# Antibody variants against a phenylalanine–tRNA ligase B5 domain

The target was the B5 domain of the phenylalanine–tRNA ligase beta subunit from Shouchella clausii: RSERVIALDLDKMNERIGTNLSIMEVAALMRRLQFPCEKVGSDLHVTVPHRRGDITIPEDLYEEVARLYGYDELPS

The starting antibody Fv, numbered sequentially along each chain: VH: EVTLKESGPALVKPTQTLTLTCTFSGFSSKTSGINAGWIRQPPGKALEWLANIYYDDDKEYNPSLKNRLTISKDTSKNQVVLTMTNMDPVDTATYYCARMQAILLAVWGQGTMVTVSS VL: DIQMTQSPSSLSASVGDRVTITCLASEDIYDVLAWYQQKPGKAPKLLIYAADMLQSGVPSRFSGSGSGTDYTLTISSLQPEDFATYYCQQYNDAALTFGGGTKVEIK

The two are predicted to dock like this:
Amino acid sequence: RSERVIALDLDKMNERIGTNLSIMEVAALMRRLQFPCEKVGSDLHVTVPHRRGDITIPEDLYEEVARLYGYDELPS
Amino acid sequence: EVTLKESGPALVKPTQTLTLTCTFSGFSSKTSGINAGWIRQPPGKALEWLANIYYDDDKEYNPSLKNRLTISKDTSKNQVVLTMTNMDPVDTATYYCARMQAILLAVWGQGTMVTVSS
Amino acid sequence: DIQMTQSPSSLSASVGDRVTITCLASEDIYDVLAWYQQKPGKAPKLLIYAADMLQSGVPSRFSGSGSGTDYTLTISSLQPEDFATYYCQQYNDAALTFGGGTKVEIK
Repeated sequence: RSERVIALDLDKMNERIGTNLSIMEVAALMRRLQFPCEKVGSDLHVTVPHRRGDITIPEDLYEEVARLYGYDELPS
Repeated sequence: EVTLKESGPALVKPTQTLTLTCTFSGFSSKTSGINAGWIRQPPGKALEWLANIYYDDDKEYNPSLKNRLTISKDTSKNQVVLTMTNMDPVDTATYYCARMQAILLAVWGQGTMVTVSS
Repeated sequence: DIQMTQSPSSLSASVGDRVTITCLASEDIYDVLAWYQQKPGKAPKLLIYAADMLQSGVPSRFSGSGSGTDYTLTISSLQPEDFATYYCQQYNDAALTFGGGTKVEIK
């Protein structure tokens, strides 16, 4: 089964989850999750491996970033 | 606000196992997983990273110390525990825990001084 | 492991001076670098993340710059409360590493 590529809009992600992460910080997080990624313009194109079938849309990636960031670290 | 505090023995004899606990407090009523790290600093020397533990129980260790370190957590107690075996006088240091924003060591505890001496 | 080489190891400066501290990484760290301030007997405090992003509550006289392997922390006008030791730290790689520190002392 082919892997899925998701385009992550950095500004939309930061706005949605309340963070101020740089694109390179997000790329480092993706590498920690073992998700290959590349910067394409202002977006990050993330390859989601077959083992993570639960990640299908950008919002699923936002949730992974929020979990790694720590919900208690986010603005209330 | 989330705060953290290290606890453990001030004095450990050579060859003994050190156990340090980091207690997180000030959480909202909805608790998320804990992302935490441990760092040490020998007196008058630079900071040295020891280990990280993440919300999904994934762990990372300093490669030079990995055979001596174990990190674990108890989310029911809001605690992260570091164990370091075979302590030696060169391991005398202040030990800090830190809470992580993603992989960034964003907020540090006050630290606890551990002396390794006969 | 990514080695972080920090210079100078110490410096003496007067209130009002412009201070620069350099951090060299052994390989590209893609701006994934933090700067910490540590006062005697205290825990480190995060100043700068992602090479140039100011942490909330940190005075604007602190700034970060650089790219690739070469990074700089600048204090535009040194204040009495800025006498401390400063550390850089890369967090691009899972094995987190710190620079050796720069002690900023009063002249």

All structures and effects on binding described here were computed, and none was measured.

## Heavy CDR2, light CDR2 and the CDR3 loops

The first candidate, heavy D58E with heavy Q101I, was inferior to the start by the score. Asp58 had formed a salt bridge with target Arg32, while Gln101 had hydrogen-bonded to target Tyr69 and rested against Glu73. An isoleucine side chain cannot make that hydrogen bond, but no reliable model emerged to show which swap mattered.

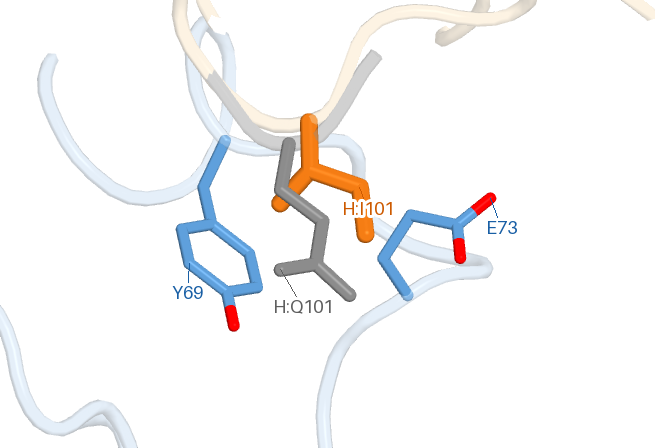
Heavy Q101I beside target Tyr69 and Glu73, with the old side chain gray, the new one orange and target residues blue. Throughout, dashed lines are the polar contacts of just the one model drawn; only those that persist from model to model count as bonds in the text.

Light M53R was predicted to boost binding and was carried forward. Methionine at this CDR2 position had only grazed target Asn20. Arginine hydrogen-bonded to that side chain and to the backbone of target Asn20 and Leu21, and lay against Ser22. Its long reach and donor-rich tip probably suited the exposed carbonyls of this loop.

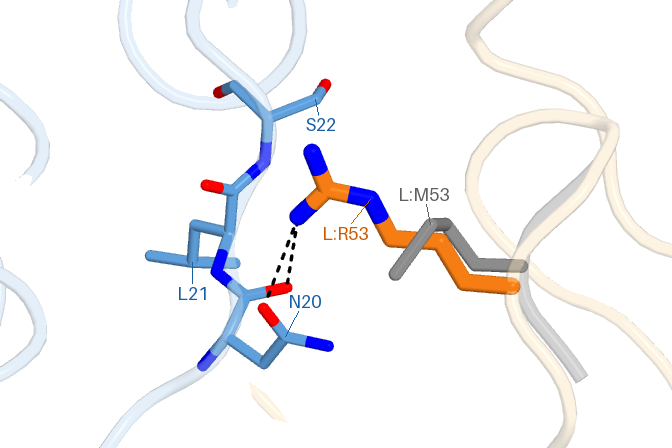
Light M53R beside target Asn20, Leu21 and Ser22.

Heavy Y54F left predicted binding about the same and was not kept. Without its hydroxyl, the CDR2 ring traded a marginal contact with target Arg32 for packing against Leu68. Heavy Asp56 gained a salt bridge to target Arg67 while heavy Ala102 lost its backbone bond to Leu68, so gains and losses may have cancelled.

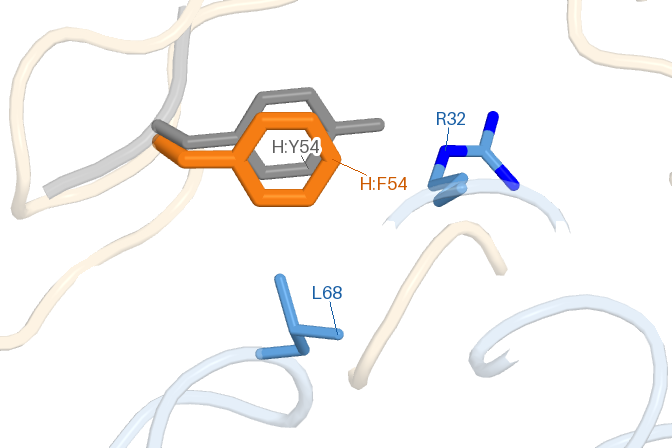
Heavy Y54F with target Arg32 and Leu68.

Pairing heavy A102Y with light Y91H gave a candidate far inferior by the score, with no dependable model. In heavy CDR3, Ala102 had nestled against target Leu29 and Tyr69, close enough for backbone bonds to Leu68 and Tyr69. In light CDR3, Tyr91 had hydrogen-bonded to target Glu25. Crowding at the first site or shorter reach at the second could have been responsible.

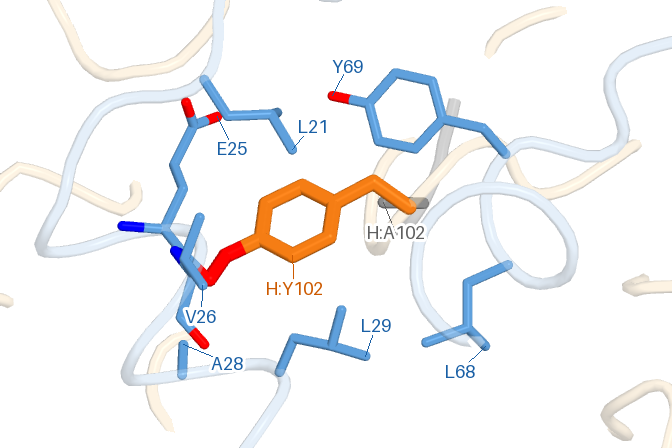
Heavy A102Y among target residues including Leu29, Leu68 and Tyr69.

## Along the target helix around Arg67

Heavy Y55S with light D93E scored level with the best design so far, which stayed in place. Serine replaced the ring's packing on target Arg67 with a hydrogen bond to its backbone, plausibly an even trade. Light Asp93 had only skimmed target Arg32, and glutamate found no stable partner.

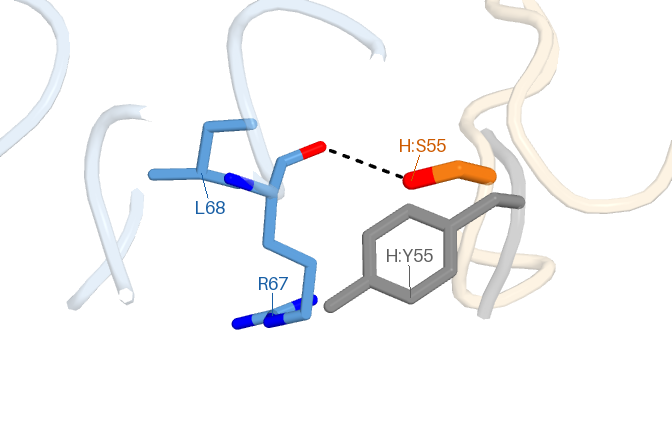
Heavy Y55S beside target Arg67 and Leu68.

Heavy N35H and M100L together made little difference to the score and were set aside. Histidine preserved the hydrogen bond from CDR1 to the backbone of target Leu68 and added packing there. Leucine, like methionine, hardly reached target Tyr69. Both swaps seemed to preserve the existing roles.

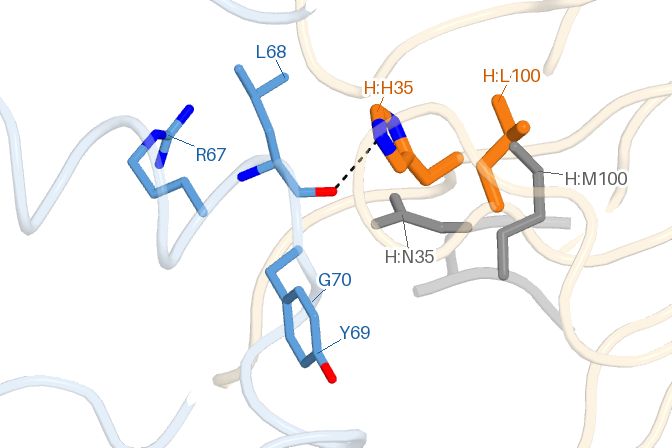
Heavy N35H and M100L near target Arg67, Leu68, Tyr69 and Gly70.

The combination of heavy Y55W and R99L was predicted to diminish binding. Tryptophan still lay against target Arg67 and also bonded to its backbone. In CDR3, Leu99 touched target Leu74 but gave up arginine's salt bridge to Glu73. That lost charge pair was the likelier cost, although the swaps were not separated.

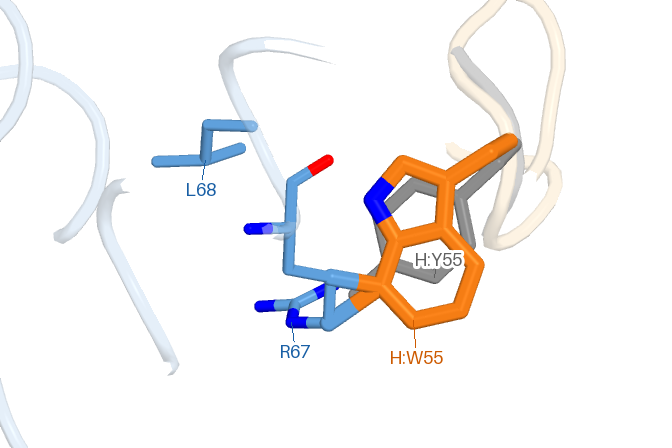
Heavy Y55W beside target Arg67 and Leu68.

Heavy Y55S returned alongside light A50T, and the pair was inferior by the score. Serine again bonded to the backbone of target Arg67. Its earlier tolerance cast suspicion on light Thr50, which gained a hydrogen bond to target Glu25 while light Tyr49 and Arg53 lost theirs to the side chain of target Asn20. The branched residue may have displaced its neighbours.

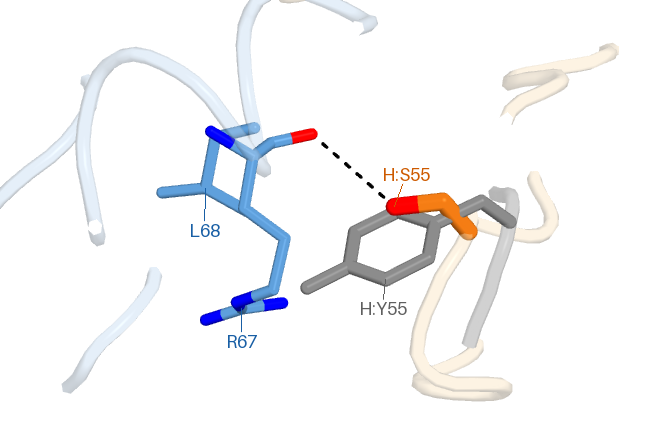
Heavy Y55S with target Arg67 and Leu68.

## The CDR1 loops and the target from Asn20 to Glu25

Heavy F27H with light R53T was expected to diminish binding. Phe27 had rested on target Asp72, and Arg53 had engaged the target loop from Asn20 to Ser22. Neither replacement held a contact, and light Tyr49 also lost a bond to Asn20. Threonine was presumably too short to stand in for arginine.

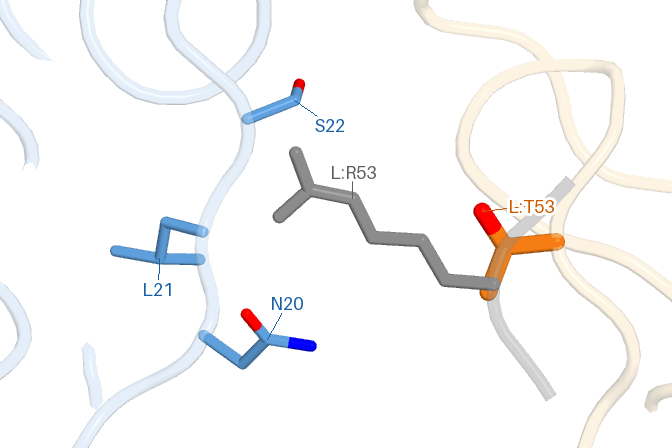
Light R53T beside target Asn20, Leu21 and Ser22.

Heavy K30S with light Y30F was superior by the score and became the best design so far. Heavy position 30 had no lasting target contact before or after, and the light-chain ring lay on target Met24 with or without its hydroxyl. Heavy Asp58 gained packing against target Arg32, but the contacts did not clearly explain the improvement.

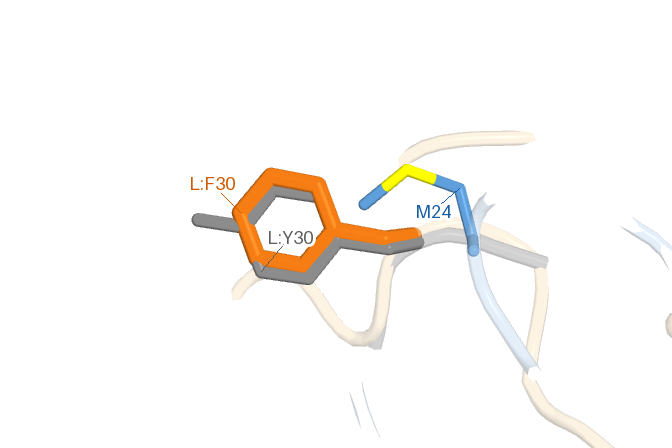
Light Y30F beside target Met24.

On its own, light A50L was predicted to diminish binding sharply. Alanine had sat directly against target Glu25, and the leucine variant could not be placed reliably. Taken with the threonine candidate, this suggested room for only a small side chain against the helix.

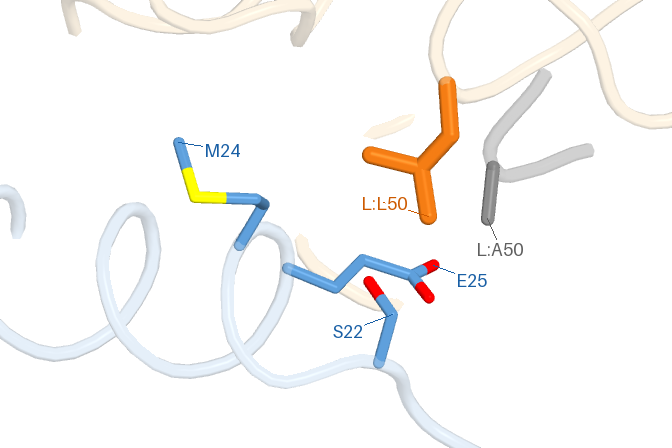
Light A50L near target Ser22, Met24 and Glu25.

## Around target Arg32 and Glu25

With heavy D58N the score was essentially unchanged, and aspartate was retained. Asparagine exchanged the salt bridge to target Arg32 for a hydrogen bond to its backbone, while heavy Ile103 gained packing on the same arginine. This charge pair therefore appeared replaceable.

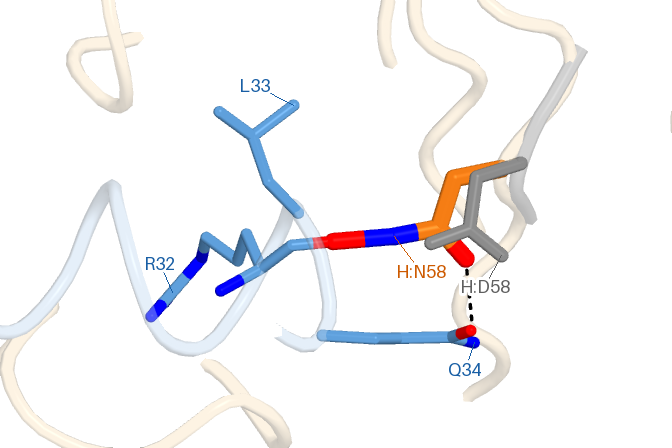
Heavy D58N near target Arg32, Leu33 and Gln34, with the old binder overlaid on the new pose.

The candidate carrying light Y49S and Y91K was inferior by the score. Framework Tyr49 had hydrogen-bonded to target Asn20, and Tyr91 to target Glu25. Serine merely brushed Glu25, and lysine formed no salt bridge with it, only grazing target Ala28. Heavy CDR3 also lost hydrogen bonds to target Tyr69, so the rings may have helped seat the wider interface.

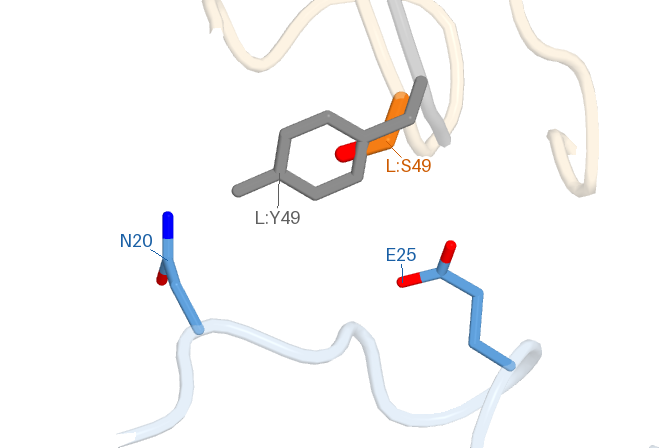
Light Y49S with target Asn20 and Glu25.

## The heavy chain across target Arg67 to Glu73

Heavy S32L plus heavy Y55F was far inferior by the score. Ser32 had lain just within reach of target Tyr71, whereas leucine made no consistent contact. Phe55 kept its packing on target Arg67 but not Leu68, and heavy Asn35 lost its bond to the Arg67 backbone. Since position 55 had tolerated serine, leucine perhaps disturbed CDR1, though these modest changes did not account for so large a drop.

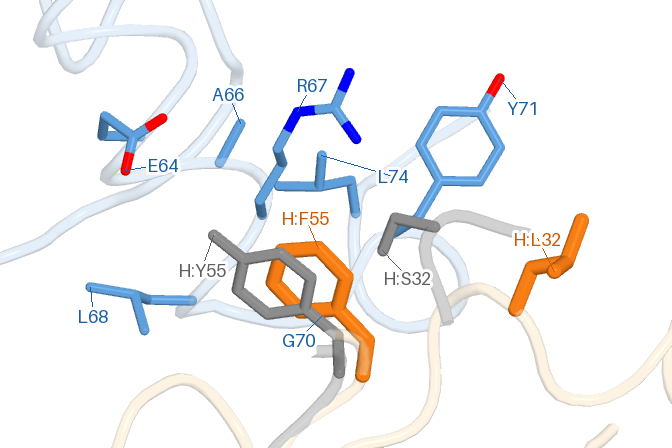
Heavy Y55F and S32L near target residues including Arg67, Leu68 and Tyr71.

Heavy Q101M and A102G were together predicted to diminish binding. Methionine packed against target Tyr69 and Glu73 but lacked glutamine's hydrogen bond to Tyr69. Glycine lost alanine's packing on target Leu29 and Tyr69, along with the backbone bond to Tyr69. Removing the methyl group may also have loosened CDR3.

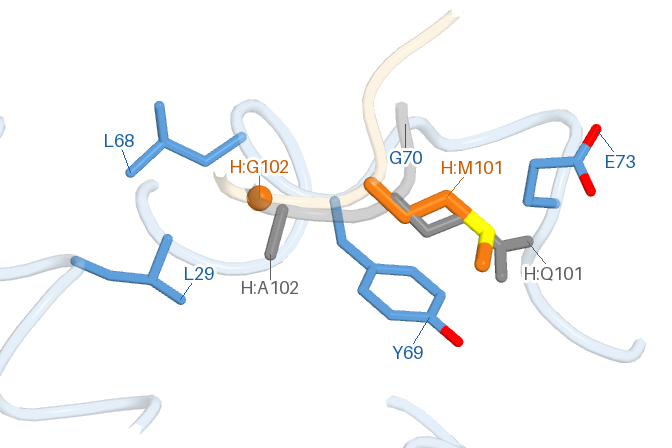
Heavy Q101M and A102G near target Leu29, Leu68, Tyr69 and Glu73.

## CDR1 and CDR2 of both chains

Heavy T31F with light F30Q was predicted to boost binding, and both swaps were kept. Glutamine lay against target Met24 as phenylalanine had, so that contact needed no ring. Thr31 had grazed target Asp72, and Phe31 had no regular partner, but the backbone of heavy Ser29 gained a hydrogen bond to Asp72. Heavy CDR1 may have settled differently, though neither swap could be credited alone.

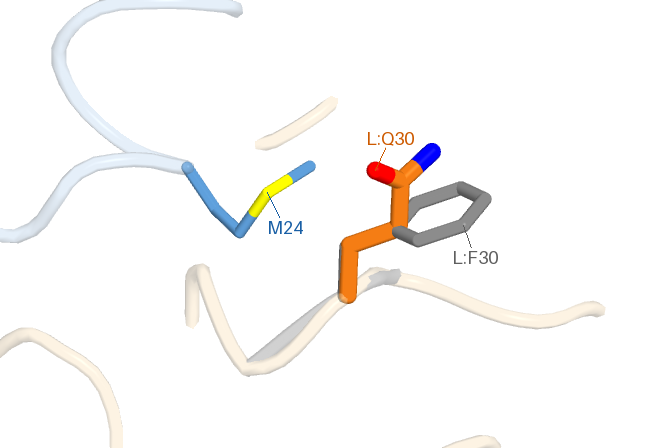
Light F30Q beside target Met24.

Heavy Y55F with light R53K roughly tied the best design so far by the score and was not adopted. Phenylalanine lost tyrosine's hydrogen bond to target Glu64 but stayed against Arg67 and Leu68, which added to the suspicion that S32L had caused the earlier drop. Lysine lay along target Asn20 and Ser22 without arginine's hydrogen bonds, suggesting that length and positive charge mattered more than those particular bonds.

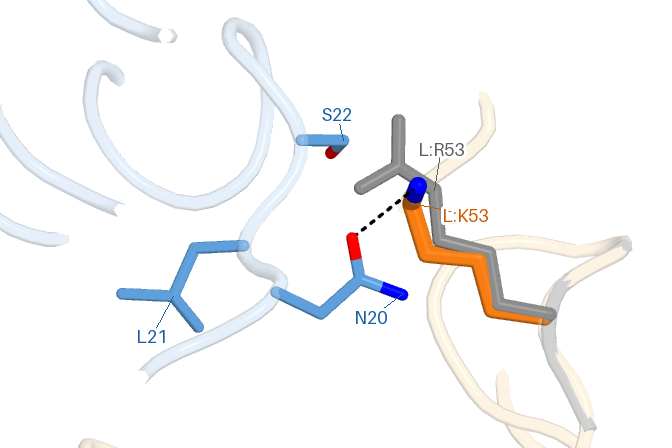
Light R53K beside target Asn20, Leu21 and Ser22.

## The whole interface

The best design overall carried heavy K30S and T31F with light Y30Q and M53R, and was far superior to the start by the score, with a confidently modelled interface.

Its sequence: VH: EVTLKESGPALVKPTQTLTLTCTFSGFSSSFSGINAGWIRQPPGKALEWLANIYYDDDKEYNPSLKNRLTISKDTSKNQVVLTMTNMDPVDTATYYCARMQAILLAVWGQGTMVTVSS VL: DIQMTQSPSSLSASVGDRVTITCLASEDIQDVLAWYQQKPGKAPKLLIYAADRLQSGVPSRFSGSGSGTDYTLTISSLQPEDFATYYCQQYNDAALTFGGGTKVEIK

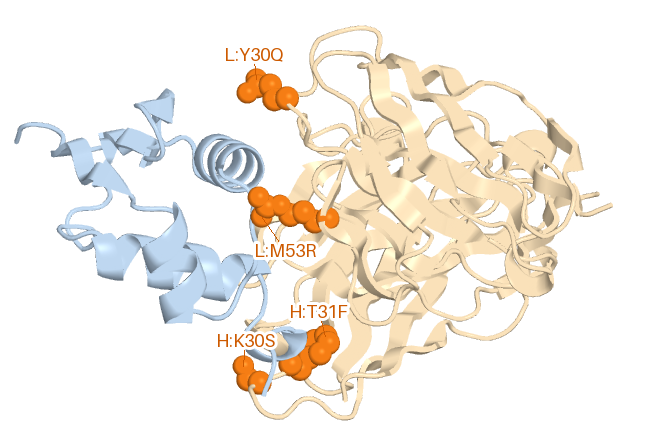
The final complex, with the target pale blue, the binder pale orange and side chains that differ from the start as orange spheres.

On the heavy chain, the predictions favored a CDR3 lying close against target Leu68 and Tyr69, with a small Ala102, a hydrogen-bonding Gln101, a hydrophobic Ile103 on target Leu29 and a positive Arg99 opposite target Glu73. CDR1 supplied hydrogen bonds to target Asp72. CDR2 was more permissive, apparently needing neither the hydroxyls at 54 and 55 nor the charge at 58.

On the light chain, they favored a long, positive side chain at 53 for the target's Asn20 loop, alanine at 50, and tyrosines at 49 and 91 to reach target Asn20 and Glu25. Position 30 could cover target Met24 without being aromatic.

The clearest thing to avoid was bulk at light 50. Paired swaps also argued, less directly, against large residues at heavy 32 and 102, glycine at heavy 102, and hydrophobic replacements at heavy 99 and 101.